Our target is an alanine, arginine and proline rich protein from Nocardia. The site lies mostly across its beta strands, with a helix and some loop residues alongside, and our binder is a nanobody of 118 residues.

Here is the target: MSLAVRGACARNAPRSSPTAQGFAEKAVRLVLEVADRRRPVDQLRAVAEPMVLAAIRTMLTQNLVPGSGLGSATLTRVRVTPDDAGAAEVFACYQRGPRTLALAGRVEFAKDRWRLVALRLF

And here is the starting nanobody: QLQLVESGGGLVQAGGSLRLSCTASGSTGTMGWFRQGPGKEREFVASISWSGDSTYYADSVKGRFTISRDNAKNTLYLQMNSLKSEDTAVYYCAAVERRPQWWSIPHWGKGTRVTVSS

Predicted starting complex, target first:
């Protein structure tokens, strides 16, 4: 009886809403550390679809990271907005020196795990 | 290719209000406003999710600016109240496509100028 009531309270997210938020915060932090060249890009394999990882590698080799040269990114906020069952929009803000920057992405839950399936740096 | 066109900029006195609009040529996901003041780098102002349920504001504008969208018109708005001289900037609309499958370049408008006089 009580278990069924608690299960109904999680209807807005697959399996768990805190898991989606927690994953997104971890994934965004890893992306920013890689963008800062403080972490090898291959470590994103655990959180990102191969095409997202490849795009980040290209961004690094072509010096397309916004605010490069302003110092390390400091993540200030991550918001996760459910879009479909098993998917969510991600929006994050971070600082590099005096500049406020933004990141948009998409995470999807499939095969019992979350993955970053899209990413845009502004 | 997704195109974004801003409008509504102009000259306004400190303490005044102004409403910016940005019309997109197609469906968008998250949209946002950015600005670049004289001699400064482009910075984030506000964002809104596709559903409109999630909004975020830079600390410098929170309580004074309101972001909204009308998905039927593919239009993003920024209501700016209690304007200050430090709000003087070119304001840019930015967007991502509604259902991205992988990384792509963010889409930007050409900007609209807002000048706040004392």
């Amino acid at each position: 009886m009580s278990l069924a009531v608690r299960g109904a309270c999680a209807r807005n997210a697959p399996r768990s809403s805190p898991t989606a938020q927690g994953f997104a915060e971890k994934a965004v932090r890893l992306v920013l550390e890689v963008a800062d060249r403080r972490r090898p890009v291959d470590q994103l394999r655990a959180v990102a679809e191969p095409m997202v990882l490849a795009a980040i590698r290209t961004m690094l080799t072509q010096n397309l990271v916004p605010g490069s040269g302003l110092g390390s990114a400091t993540l200030t906020r991550v918001r996760v907005t459910p879009d479909d069952a098993g998917a969510a929009e991600v929006f994050a803000c971070y600082q590099r020196g005096p500049r406020t920057l933004a990141l948009a992405g998409r995470v999807e839950f499939a095969k019992d795990r979350w993955r970053l399936v899209a990413l845009r740096l502004f | 290719q997704l195109q974004l066109v801003e409008s509504g900029g102009g000259l306004v006195q400190a303490g005044g209000s102004l409403r910016l609009s940005c019309t997109a040529s197609g469906s968008t996901g998250t949209m946002g406003w950015f600005r670049q003041g004289p001699g400064k780098e482009r910075e984030f102002v506000a964002s809104i999710s596709w559903s409109g349920d999630s909004t975020y504001y830079a600390d410098s504008v929170k309580g004074r600016f309101t972001i909204s969208r009308d998905n039927a018109k593919n239009t993003l708005y920024l209501q700016m109240n209690s304007l200050k001289s430090e709000d003087t900037a070119v304001y840019y609309c930015a967007a991502v496509e509604r259902r991205p499958q992988w990384w792509s370049i963010p889409h930007w408008g050409k900007g609209t100028r807002v000048t706040v006089s004392s």

We number each chain sequentially, without an antibody scheme. The target offers nonpolar side chains such as Met51, Phe91 and Phe122, among charged ones such as Asp83, Glu89 and Arg120. All the structures and binding effects you will see are computed, not measured. We compare each mutant with the parent sequence, meaning the best design up to that point.

## Trp103Tyr

Let's begin in the nanobody's third binding loop, CDR3, where Trp103 rests against target Ala55, Leu119, Arg120 and Leu121. With Trp103Tyr, the modelled complex seems far more loosely bound, so we keep tryptophan. No reliable pose emerges, and we can only suppose that the smaller, more polar ring fills this space poorly.

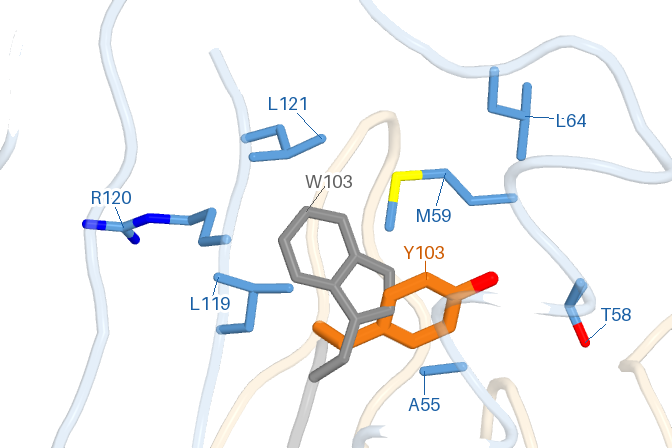
Trp103Tyr is shown near target Ala55, Leu119, Arg120 and Leu121, with the old side chain gray, the new one orange and target residues blue. In every panel, a dashed line is a polar contact in that particular model; the discussion ignores those that don't recur across predictions.

## Glu97Lys

Earlier in that loop, Glu97 only grazes target Arg120. We set Glu97Lys against the parent sequence, and its predicted binding is far worse. The mutant cannot be placed with confidence, but a plausible reason is that we have swapped a negative charge for a positive one beside an arginine. Glutamate stays.

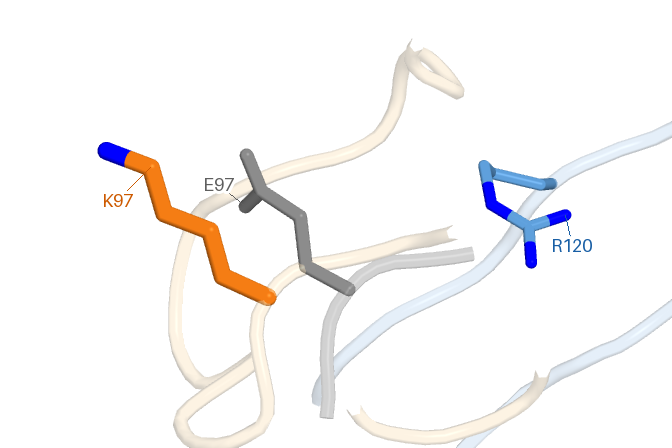
Glu97Lys is shown beside target Arg120.

## Pro106Ala

Near the end of CDR3, Pro106 lies against the ring of target Phe122. Carrying Pro106Ala, the nanobody is predicted to be a far weaker binder than the parent sequence, and its position on the target becomes uncertain. Proline both restrains the backbone and stacks well on aromatic rings, so alanine may give up two things at once. We leave it behind.

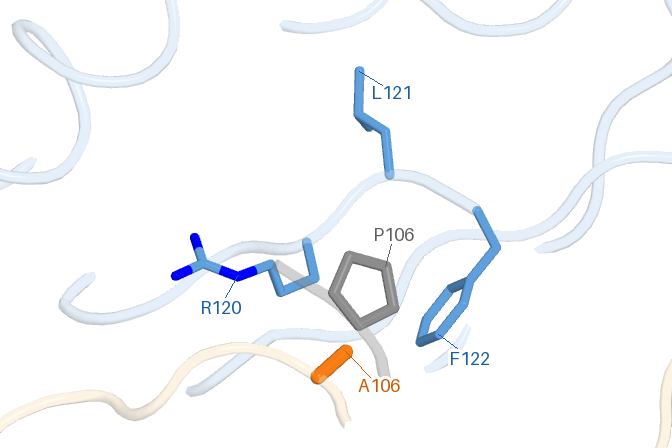
Pro106Ala appears with target Arg120, Leu121 and Phe122.

## Thr30Ile

Now to the first loop, CDR1, where Thr30 hydrogen bonds to target Glu89 and touches target Phe91. Thr30Ile makes predicted binding stronger, and it joins the parent sequence.

Isoleucine leans on both target residues while its backbone bonds to Glu89. Elsewhere, binder Trp50 gains a hydrogen bond to target Asp83, and binder Ser54 loses one to target Thr81. The likely benefit is more nonpolar contact from a side chain that branches as threonine does.

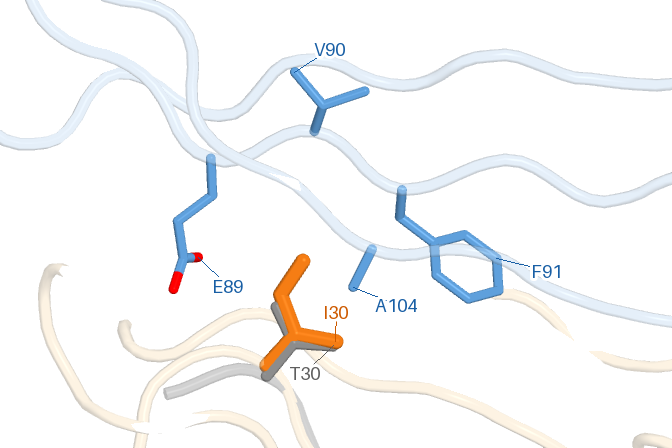
Thr30Ile is drawn with target Glu89, Val90, Phe91 and Ala104.

## Pro106Gly

We return to binder Pro106, on target Phe122, and try glycine. The predicted outcome for Pro106Gly is a large loss of affinity, so proline stays. There is no trustworthy pose to inspect, but as with alanine, the ring is gone and the loop is probably more flexible.

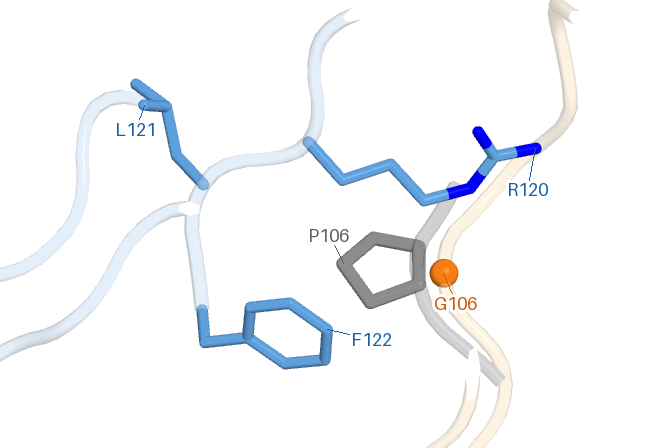
Pro106Gly is laid onto the earlier design's pose, near target Arg120, Leu121 and Phe122.

## Ser104Gly

Also in CDR3, Ser104 makes a backbone hydrogen bond to target Arg120. With Ser104Gly, the computed complex seems more tightly bound, and we carry this replacement forward with Ile30.

Glycine only brushes target Ala55, Met59 and Leu119 through Leu121. Binder His107 gains a hydrogen bond to target Arg120, while binder Trp50 loses its bond to target Asp83. These contacts hardly explain the gain. Perhaps glycine lets the loop settle into a shape that serine disfavors.

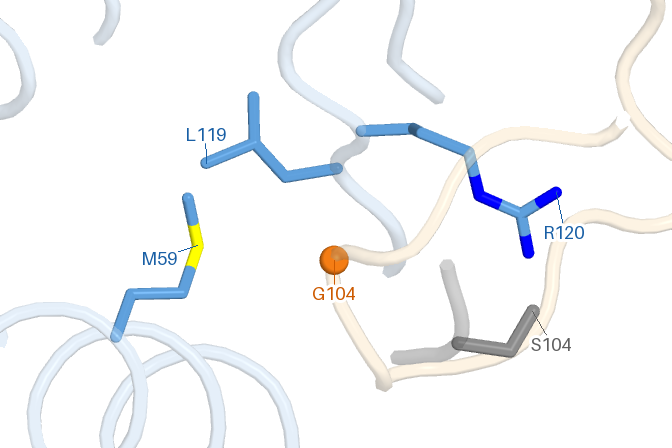
Ser104Gly is shown with the old binder laid onto the new pose, near target Met59, Leu119 and Arg120.

## Ser49Leu

In the second loop, CDR2, Ser49 sits against target Thr81. When we compare Ser49Leu with the parent sequence, its computed binding is far worse, and we drop it. No dependable arrangement of the two proteins emerges. Leucine may simply be too bulky for a position this close to the target's strands.

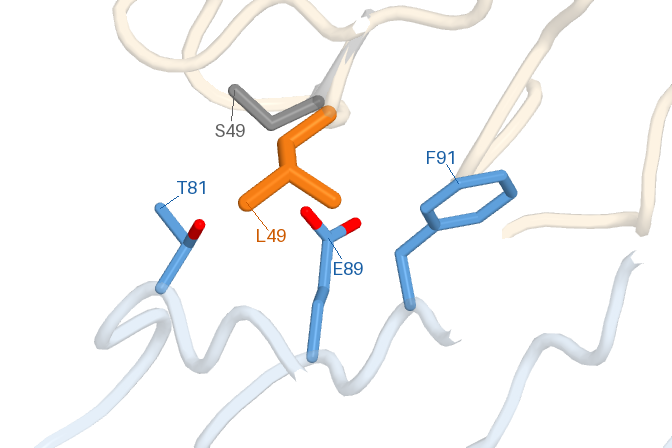
Ser49Leu is overlaid on the earlier design's pose, with target Thr81, Glu89 and Phe91.

## Ile30Pro and Trp102Tyr

Here we change two loops together. Binder Ile30 touches target Glu89 and Phe91, and Trp102 in CDR3 touches target Met51. Carrying Ile30Pro and Trp102Tyr, the nanobody is expected to bind far more weakly, so we take neither.

The pose is unresolved. Proline might distort CDR1, or tyrosine might cover too little surface, and this mutant cannot tell us which matters.

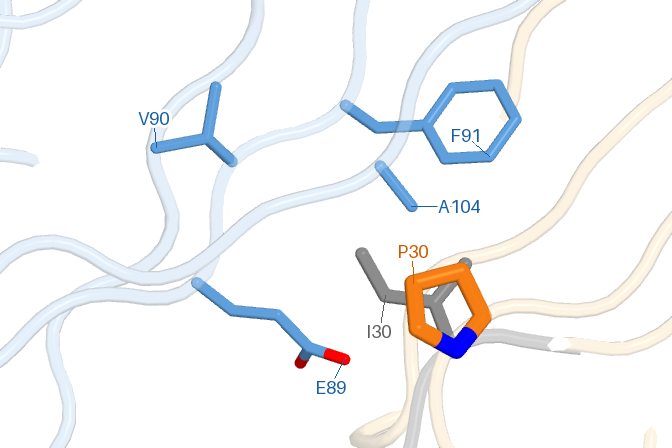
Ile30Pro appears with target Glu89, Val90, Phe91 and Ala104.

## Ser49Thr

Back at binder Ser49, against target Thr81, we keep the hydroxyl and add one methyl group. Ser49Thr makes predicted binding far weaker, and serine remains.

Threonine makes only glancing contact with target Thr81 and Glu89. Binder Trp103 picks up target Ala55, but the binder loses hydrogen bonds from Trp50 to target Glu89 and from His107 to target Arg120, along with Tyr56's contact on target Cys93. Together with leucine, this suggests there is little spare room here.

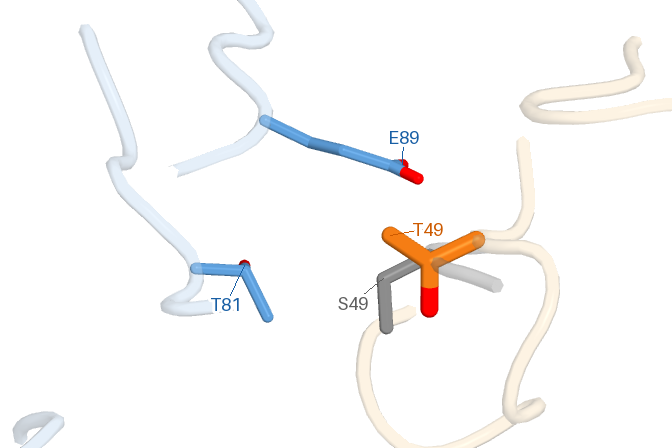
Ser49Thr is drawn beside target Thr81 and Glu89.

## Tyr56Glu

Just beyond CDR2, Tyr56 lies across target Arg77, Phe91 and Cys93. For Tyr56Glu, the prediction is a large drop in affinity, so we retain tyrosine.

Glutamate does form a salt bridge with target Arg79, and binder Trp103 gains a backbone hydrogen bond to target Arg120. Apparently these cannot replace the ring's broad contact. Remember that a charged group must shed water to pair up, which offsets much of the reward.

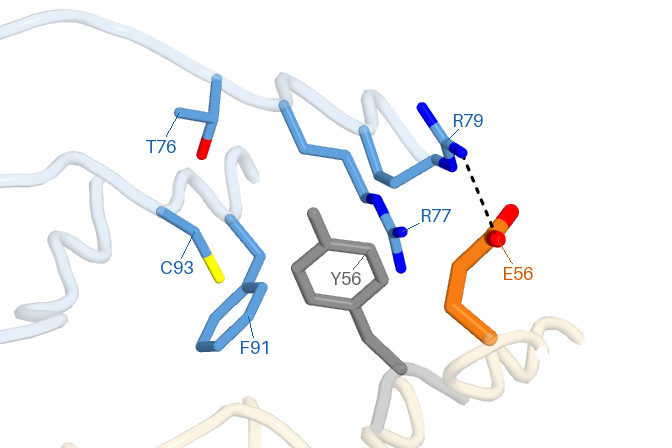
Tyr56Glu is shown among target Arg77, Arg79, Phe91 and Cys93.

## Trp50Gly and Gln101Tyr

In CDR2, Trp50 hydrogen bonds through its backbone to target Glu89, while Gln101 in CDR3 has no consistent partner. With Trp50Gly and Gln101Tyr, the modelled complex seems far more tightly bound. Both enter the parent sequence.

Gly50 keeps the backbone bond, and Tyr101 reaches target Val117. Binder Trp102 adds contacts with target Ala104 and Gly105, and binder Thr55 makes a backbone hydrogen bond to target Arg79. Binder Arg98 no longer sits near the like charge of target Arg106, though binder His107 loses its bond to target Arg120. Removing bulk in one loop and adding contact in the other may both help, but we cannot divide the credit.

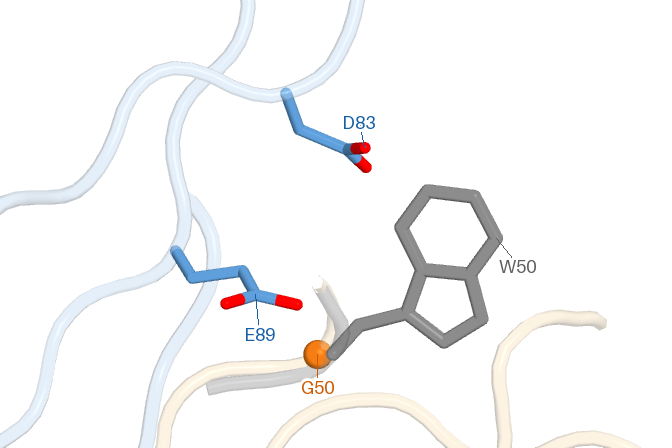
Trp50Gly appears with target Asp83 and Glu89.

## Pro106Tyr

Binder Pro106 now touches target Arg120 as well as Phe122, and we try an aromatic side chain. Set against the parent sequence, Pro106Tyr is predicted to bind far worse, and we discard it. It has no well-defined pose. Since smaller and larger replacements fare alike, proline's particular shape and backbone restraint probably matter more than size.

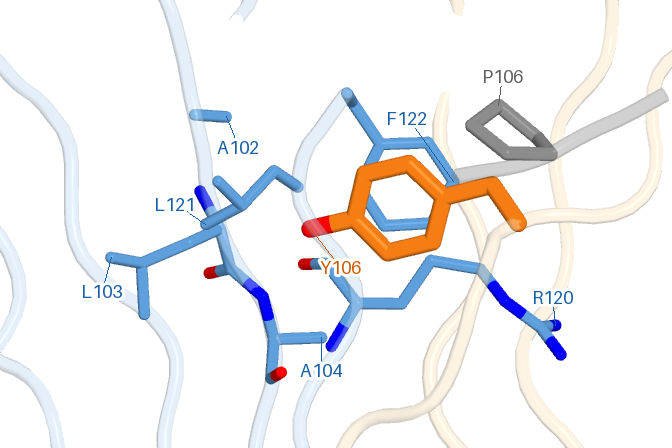
Pro106Tyr is laid onto the earlier design's pose, near target Ala102, Arg120 and Phe122.

## Ile30Asn

In CDR1, Ile30 still rests on target Glu89 and Phe91. Carrying Ile30Asn, the nanobody is computed to be a far weaker binder, so isoleucine stays. We get no convincing placement, but asparagine is polar and of similar size, which suggests that this patch prefers a nonpolar partner.

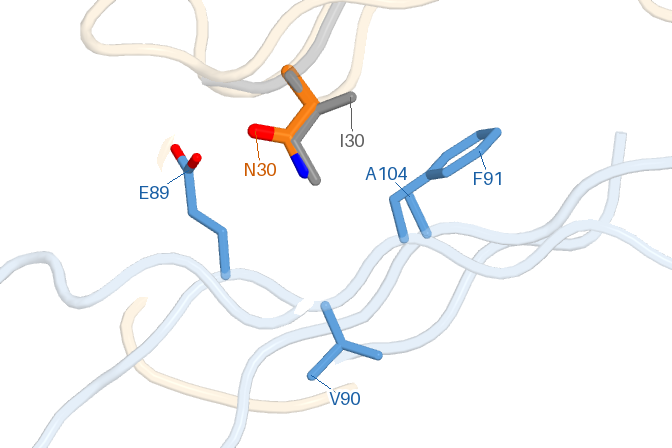
Ile30Asn is overlaid on the earlier design's pose, with target Glu89, Val90 and Phe91.

## Tyr101Phe and Trp102Ser

In CDR3, Tyr101 touches target Val117. Its neighbor Trp102 now spans target Ala104, Gly105 and Ala118 through Arg120, pairing backbone to backbone with Leu119. Together, Tyr101Phe and Trp102Ser make predicted binding weaker, and we keep neither.

Phe101 shifts onto target Gly105 and Ala118. Binder Ser102 and Ile105 make backbone hydrogen bonds to target Arg120, while binder Gly104 loses its backbone pairing with target Leu121. Losing tryptophan's wide surface is a plausible cause, although the two replacements are not separated.

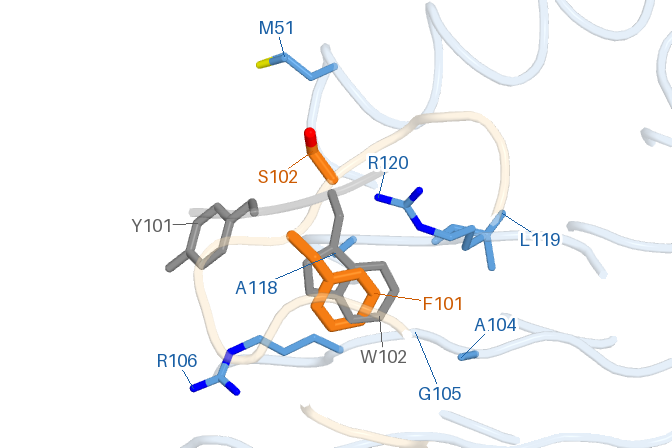
Tyr101Phe and Trp102Ser are drawn with target Ala104, Gly105, Ala118, Leu119 and Arg120.

## Trp103Ile and Ile105Phe

On the helical side of the site, binder Trp103 meets target Met51 and Ala55, and binder Ile105 meets target Met59 and Leu64. For Trp103Ile with Ile105Phe, the predicted outcome is a loss of affinity, so the parent sequence stands.

Ile103 touches target Val52, Ala55, Ile56, Met59 and Leu119, while Phe105 retains only target Leu64. Binder Trp102 gains a backbone hydrogen bond to target Arg120 but leaves target Ala104 and Gly105, and binder Ser54 loses its bond to target Arg79. The pair may reseat the loop at its neighbors' expense.

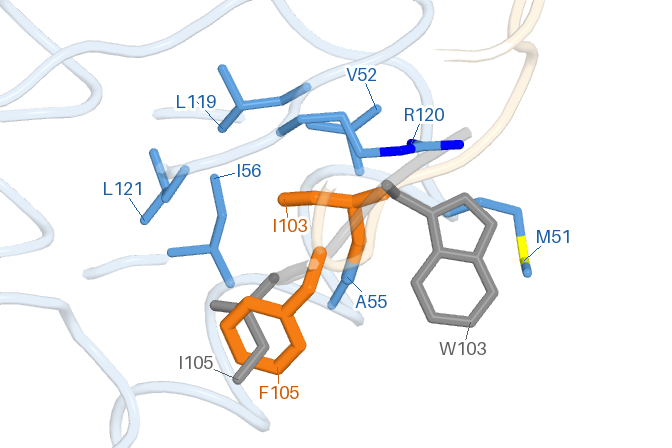
Trp103Ile and Ile105Phe appear with target Met51, Val52, Ala55, Ile56 and Leu119.

## Gly50Ile

In CDR2, Gly50 holds its backbone hydrogen bond to target Glu89. With Gly50Ile, the computed complex seems far more loosely bound, so we keep glycine.

Isoleucine presses against target Glu89 without that bond, and binder Ser49 loses contact with target Thr81. Tryptophan also supports the bond, so size alone is an unlikely explanation. Isoleucine's branching close to the backbone may be the difficulty.

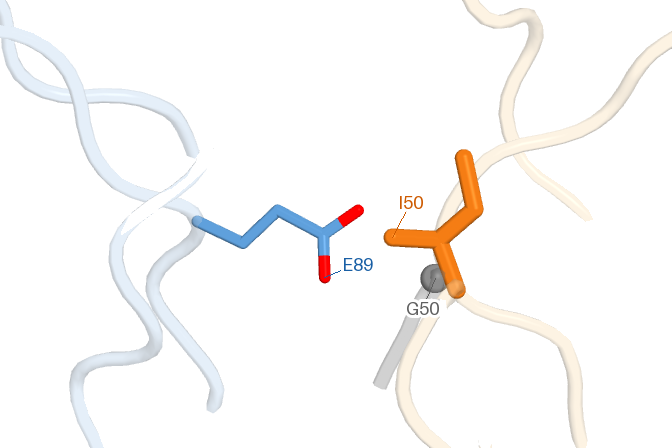
Gly50Ile is shown beside target Glu89.

## What this target wants

The best design in our series carries Thr30Ile, Trp50Gly, Gln101Tyr and Ser104Gly. It is predicted to bind far better than the start, with a confidently modelled interface.

Here is its sequence: QLQLVESGGGLVQAGGSLRLSCTASGSTGIMGWFRQGPGKEREFVASISGSGDSTYYADSVKGRFTISRDNAKNTLYLQMNSLKSEDTAVYYCAAVERRPYWWGIPHWGKGTRVTVSS

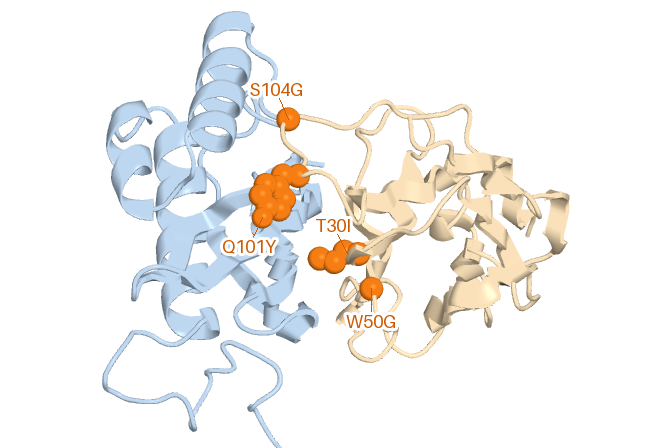
The whole final complex is shown with the target pale blue, the binder pale orange and the side chains that differ from the start as orange spheres.

So what do the predictions favor? First, they favor nonpolar cover for the target's two phenylalanines. Binder Ile30, Phe44 and Tyr56 gather on target Phe91, while binder Phe34, Val96, Pro106 and Trp108 surround target Phe122. Salt bridges join binder Glu41, Glu97 and Arg98 to target Arg99, Arg120 and Asp83, respectively. Of these binder positions, our mutants test only 30, 56, 97 and 106.

Second, they favor aromatic residues at binder positions 101 to 103, with tyrosine followed by two tryptophans, reaching from the target's last strand to its helix. Third, they favor small residues where the binder comes close: Ser49, Gly50 and Gly104, whose backbone pairs with target Leu119 and Leu121.

On the binder, the predictions argue against enlarging Ser49, placing isoleucine at 50, making 30 polar, trading the ring at 56 for an acid, reversing the charge at 97, shrinking the CDR3 tryptophans or replacing Pro106.